A minibinder against an FMN reductase-like protein from Actinomycetes

A tryptophan sat in a loop on the target, with a proline and a methionine just along the chain and a helix bearing more aromatic side chains nearby. This was our site, on an NADPH-dependent FMN reductase-like domain-containing protein from Actinomycetes. Every structure and outcome here came from computation, and none from experiment.

The target: MALLGGSLRPGSASEAVLHLCAGLAAGYGARTTICTAATLDLPLYRPGALHRAPGARRLVETLRRADGLVIVTPTYHGGVSGLIKNALDHAEELAHDRPAYLDGKVVGVAAVGWSEHGAATAVTSLRTTVQSLRGWVAPMAVTFDATGVAALDVAEARAALRGDARLMRRLDILLGQVTDFADRYARARLAA

The starting binder, 63 residues long: MTNEEKMALAYEYYEQAEKASGDERQDLAFKQWEVVLELVGDPEILEELKRVHDKMTNVLDQN

Computed backbone of the complex, before any changes:
């Protein structure tokens, strides 16, 4: 399972939520690769340039190998962050794979914002992008108002958010949907 | 229920969810997912399930 999220800001609430997802995924027995800002801070995607871009090559290989993804975006201007959108643009390198793009992969989506409405629009935008890449979007949509943890660093925010029963329940449902689909799809492919 | 009937049901839940909002949309999406999980586990229908999924994503992409 590949986990994509966070922002370039110190104390990213989306990164804190991503680490909570990693903990839940481990409870389902999933192995995770965590891609935060350090991994995702890449030049804008450029066709034909991958051979000169080792960070982009590592991201593309992470996407290729993953049976499932979880993406946690901050809400920027009612949509996904540029960081997350640029990461997903690198899925173009999978266009000629078999299966292509995100085909056969399940994707959980979550957004963190300063209001439920803004986070909901970001989830809708992210769902549209994943579906256009042929990914299966898990149906639990997780939105979160991060106002109460805005001043905390990632470790502090993660600790505070672990005590949020509603958030943790919704994240657990999401991770269950992602792992169940990924396991069933993998087994069916091997038996085929 | 046959796999063909299950695929029709999954598509019906998808269409209903697209017309709904709030809790009703989520309930329909969860019902669809339960059917999808049964179908994705059957190796005999994976290629047909992929075609149904492409149809749903193409509808969204076309506006």

The binder laid its second and third helices around that tryptophan, the target's Trp136. Each variant was built from the best design so far, which we'll call the parent.

We began by changing leucine 37 to glutamate and leucine 46 to alanine. Leu37 had rested on the target's Asp180, Phe181 and Arg184, and Leu46 on its Tyr185, Ala188 and Arg189. Versus the parent, this variant was probably a far weaker binder. It had no reliable modelled position. Losing both leucines presumably removed too much hydrophobic contact, though neither change could be blamed individually.

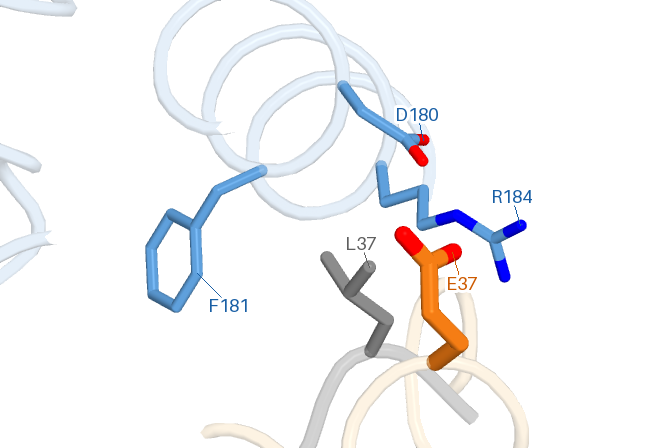
Leucine 37 to glutamate, overlaid on the parent's pose by the target's Asp180, Phe181 and Arg184, with the old side chain gray, the new one orange and target residues blue. Throughout, dashed lines are the polar contacts of just the one model drawn; the text counts only contacts that most of the models share.

Next came leucine 60 to lysine, in the third helix, where the leucine had made no lasting target contact. Predicted binding improved, and this became the parent. The lysine found no steady partner either. The binder's Ala29 gained the target's Pro139 while its Trp33 lost Gln177, but these contacts hardly explained the gain.

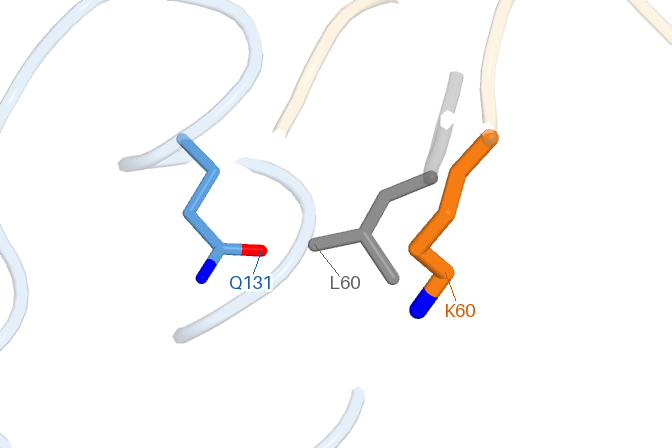
Leucine 60 to lysine, with the target's Gln131.

We then changed leucine 46, still against the target's Tyr185, Ala188 and Arg189, to methionine. The variant was expected to bind more weakly than the parent. Methionine kept Tyr185 and Ala188 but lost Arg189, suggesting that branched leucine fitted better in this pose.

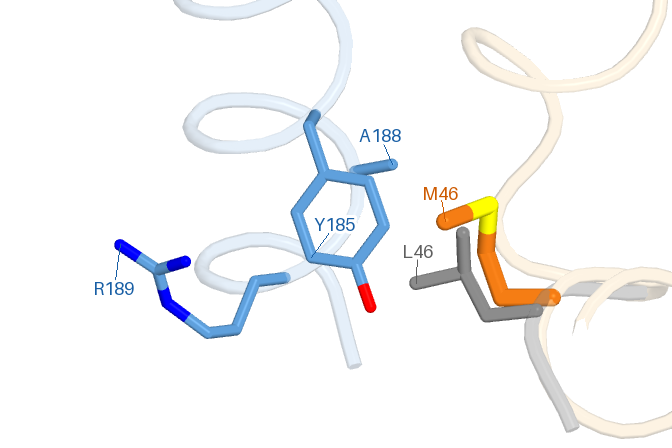
Leucine 46 to methionine, with the target's Tyr185, Ala188 and Arg189.

Aspartate 54 to asparagine came together with aspartate 61 to serine. Neither third-helix aspartate had consistently touched the target. This variant was probably the stronger binder, and both changes were carried forward. Asn54 now lay against the target's Arg134, Ser61 remained free, and the binder's Lys50 gained a hydrogen bond to Tyr185. Shedding negative charge may have helped near the target's Asp103, but the credit could not be divided.

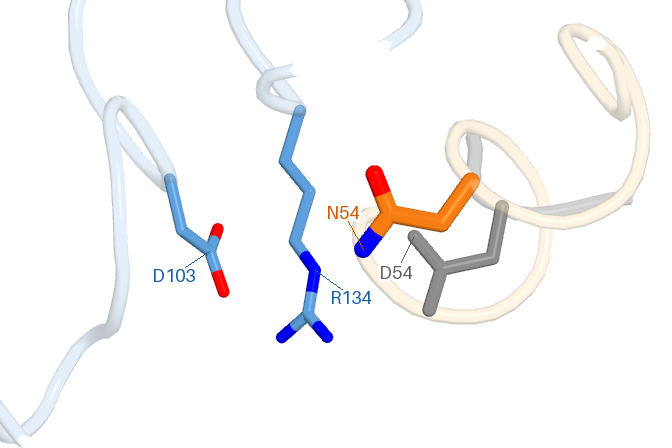
Aspartate 54 to asparagine, with the target's Asp103 and Arg134.

We changed glutamine 26 to tryptophan along with lysine 60 to isoleucine. The glutamine had leaned on the target's Met140, and the lysine had just grazed Arg134. Predicted binding deteriorated sharply. Trp26 covered the target's Pro139, Met140 and Ala141, and Ile60 brushed Gln131 and Ser132, while the binder's Trp33 lost Val137. The bulky ring may have disturbed neighbouring packing, or the loss of lysine may have been responsible.

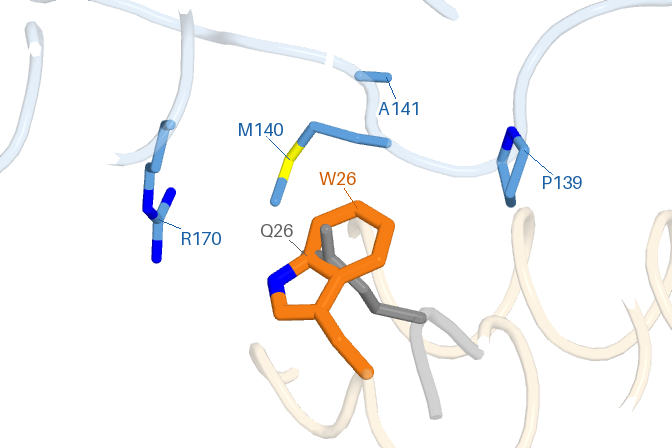
Glutamine 26 to tryptophan, with the target's Pro139, Met140, Ala141 and Arg170.

Lysine 60 to isoleucine was also paired with threonine 57 to aspartate. Beside the lysine's slight touch on Arg134, the threonine had packed against the target's Gln131. The variant was computed to bind far more weakly. Both new residues met Gln131, but the binder's Gln26, Ala29 and Asn54 lost their contacts. Burying a carboxylate may have been costly, though isoleucine, shared with the previous variant, was also suspect.

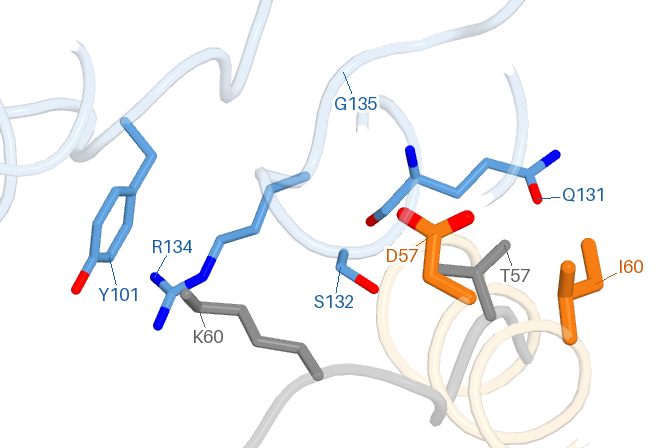
Threonine 57 to aspartate and lysine 60 to isoleucine, with the target's Gln131, Ser132 and Arg134.

Then we changed lysine 60 to leucine alone, replacing the residue that grazed the target's Arg134. Versus the parent, this was probably a much weaker binder. Leucine made no regular contact, and the binder's Ala29, Lys50 and Asn54 lost packing on Pro139, Tyr185 and Arg134, respectively. In this pose, position 60 seemed to act indirectly.

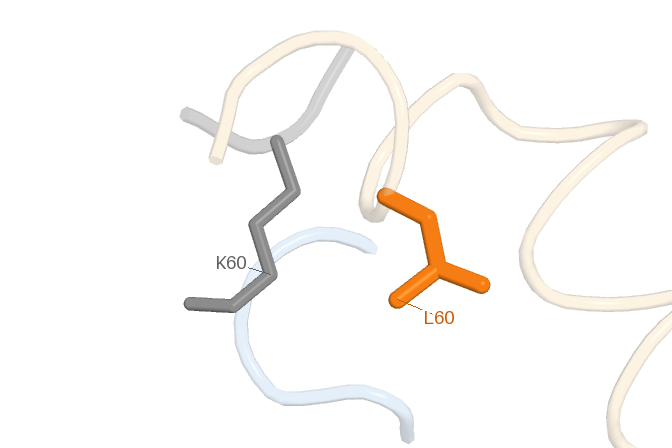
Lysine 60 to leucine, with the parent overlaid on the new pose and no target residue near enough to draw.

Leucine 46 to methionine was tried on the current parent, whose leucine also touched the target's Tyr185, Ala188 and Arg189. Predicted binding fell steeply. Methionine again missed Arg189, and although the binder's His53 gained a hydrogen bond to Trp136, its Gln26 and Asn54 lost contacts. Leucine again appeared to suit this pose better.

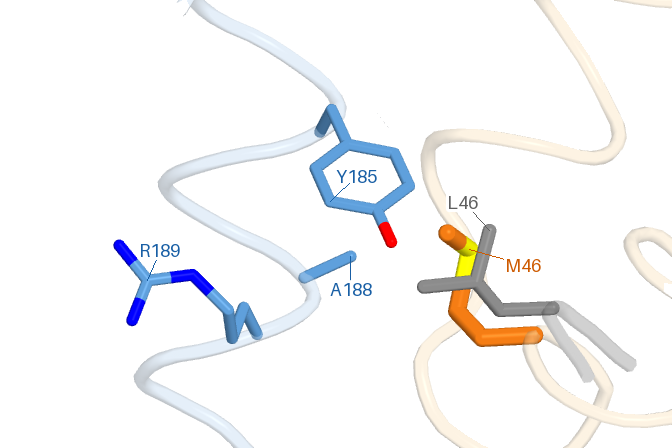
Leucine 46 to methionine, beside the target's Tyr185, Ala188 and Arg189.

In the second helix, we changed phenylalanine 30 to leucine. The ring had spanned the target's Pro139, Met140 and Ile173. The variant was expected to bind far more weakly. Leucine reached only Pro139, and the binder's Lys50 lost its salt bridge to Asp103. The smaller side chain probably left this hydrophobic patch underfilled.

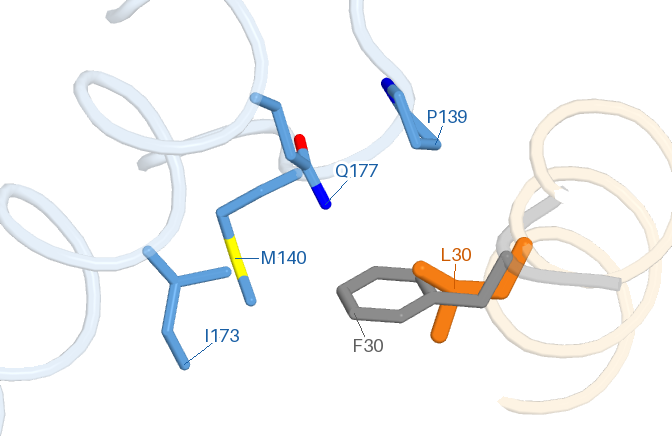
Phenylalanine 30 to leucine, with the target's Pro139, Met140, Ile173 and Gln177.

Histidine 53 to lysine followed. The histidine had packed on the target's Trp136 and hydrogen bonded to the backbone of Gly135. This variant was probably much the weaker binder. Lysine kept Trp136 but bonded to the backbone of Arg134 instead. A flexible chain seemed a poor substitute for a flat ring.

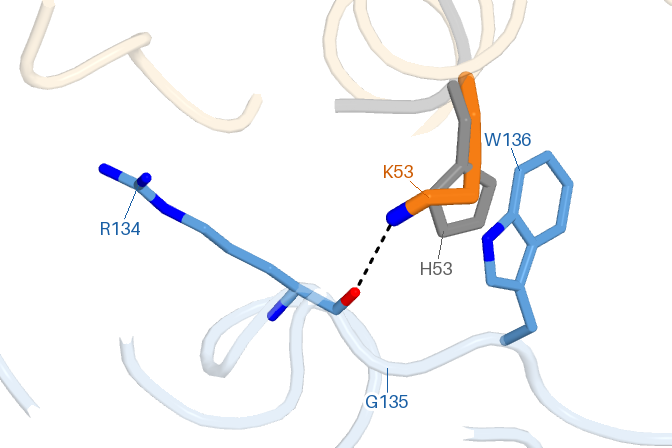
Histidine 53 to lysine, with the target's Arg134, Gly135 and Trp136.

We also changed histidine 53 to glutamate, replacing the same partner of the target's Gly135 and Trp136. Predicted binding dropped a long way. Glutamate scarcely reached Trp136 and lost the hydrogen bond, while the binder's Glu47 came near the like-charged Asp103. Since either charge fared poorly, histidine's combination of ring packing and hydrogen bonding was likely what mattered.

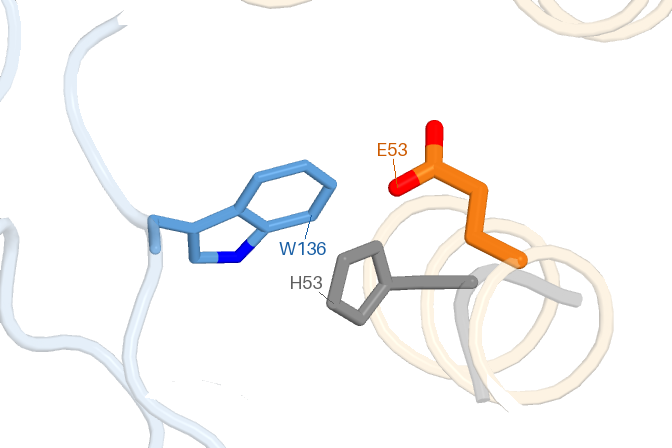
Histidine 53 to glutamate, with the parent overlaid on the new pose and the target's Trp136.

Next were glutamine 26 to methionine and tryptophan 33 to serine. The glutamine had touched the target's Met140, while the tryptophan had lain across Val106, Phe181 and the stretch from Trp136 to Pro139. The variant was computed to bind far more weakly, and no dependable pose emerged. Serine probably left a hole in the middle of the interface, although that change was not tested alone.

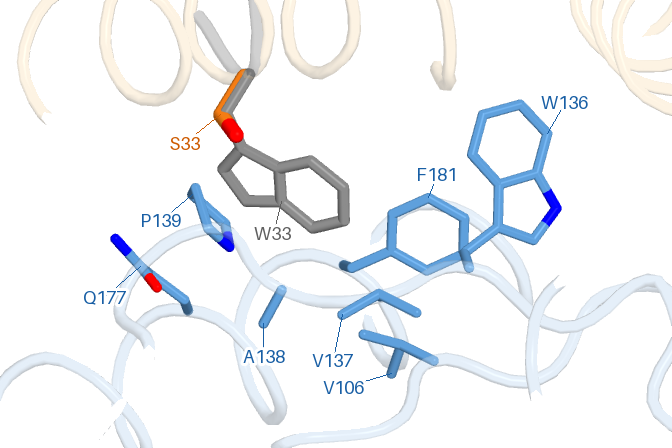
Tryptophan 33 to serine, overlaid on the parent's pose, with the target's Val106, Trp136 to Pro139, and Phe181.

Tryptophan 33 to phenylalanine, at that same central position, came with glutamate 47 to tyrosine, where the glutamate had only brushed the target's Arg189. Versus the parent, this was probably a far weaker binder. Phe33 touched the target's Pro139, Gln177 and Phe181 but lost Val106 and Trp136 through Ala138, and Tyr47 found no steady partner. A single ring was plausibly too small, though the tyrosine may have contributed.

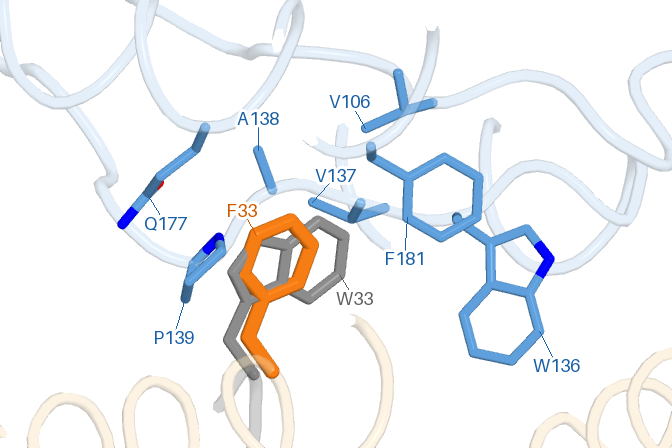
Tryptophan 33 to phenylalanine, with the target's Val106, Trp136 to Pro139, Gln177 and Phe181.

We then combined leucine 46 to methionine with lysine 60 to leucine. The old leucine had touched the target's Tyr185, Ala188 and Arg189, and the lysine had grazed Arg134. Predicted binding improved, making this the parent. The binder shifted: Met46 now lay on the target's Trp136 and Tyr185, while Leu60 packed on Pro139 and made a backbone hydrogen bond with Arg127. Each change alone had been a large predicted loss, so the pair apparently favored a different pose in which both had hydrophobic partners.

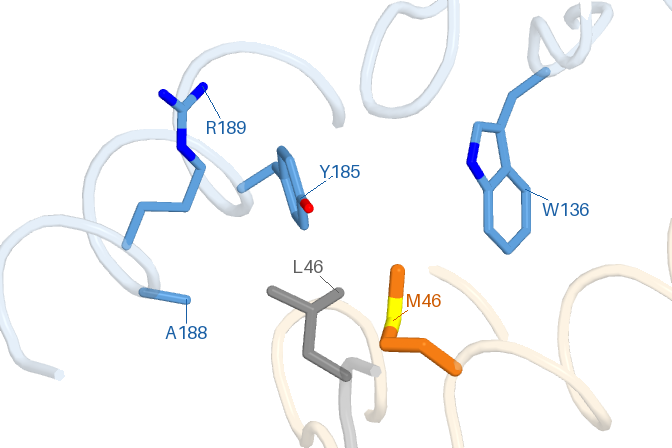
Leucine 46 to methionine, with the target's Trp136, Tyr185, Ala188 and Arg189.

From there we changed alanine 29 to arginine and lysine 50 to methionine. The alanine had skimmed the target's Pro139. The lysine had formed a salt bridge with Asp103, bonded to the backbone of Arg134 and packed on Trp136. The variant was expected to bind more weakly. Met50 packed on the target's Trp136 and Tyr185 but lost both polar links, and Arg29 lay against Pro139 and the positive Arg127. Lost attraction, added repulsion or both could have been responsible.

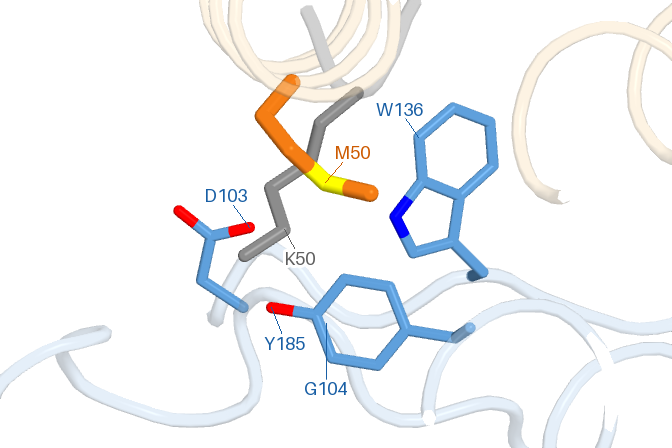
Lysine 50 to methionine, with the parent overlaid on the new pose and the target's Asp103, Gly104, Trp136 and Tyr185.

The best design therefore carried leucine 46 to methionine, aspartate 54 to asparagine and aspartate 61 to serine, with leucine restored at 60. It was predicted to bind far better than the starting design, through a confidently modelled interface.

Its sequence: MTNEEKMALAYEYYEQAEKASGDERQDLAFKQWEVVLELVGDPEIMEELKRVHNKMTNVLSQN

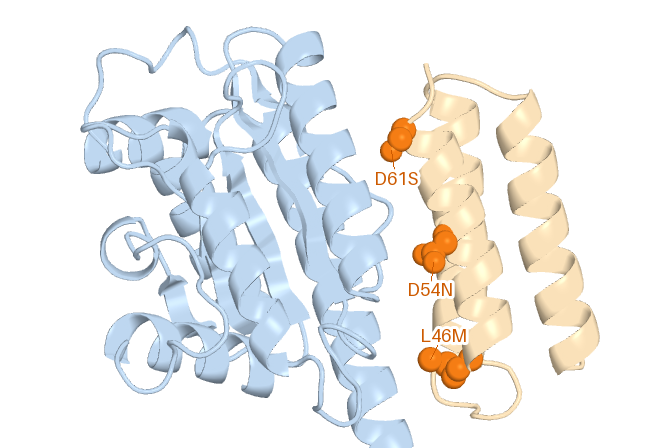
The final complex, with the target pale blue, the binder pale orange and side chains differing from the start as orange spheres.

So what did this target want? The predictions favored large aromatics on the binder's second helix: Phe30 over the target's Pro139, Met140 and Ile173, and Trp33 among Val106, Ala138, Pro139 and Phe181. The binder's aliphatic Val36, Leu37 and Val40 covered Phe181 and its surroundings, though the valines were never varied.

On the third helix, they favored Met46, Leu49, Lys50 and His53 around the target's Trp136, with the lysine reaching Asp103 and the histidine bonding to the loop's backbone. Farther along, the binder's neutral, polar Asn54, Thr57, Asn58 and Ser61 met the target's Gln131 or Arg127, while Leu60 covered Pro139.

The predictions argued against shrinking the aromatics or swapping His53 for lysine or glutamate and, less certainly, against acids at 37 and 57 or a positive charge facing the target's Arg127. They favored Met46 and Leu60 as a pair, where introducing either alone had cost predicted binding.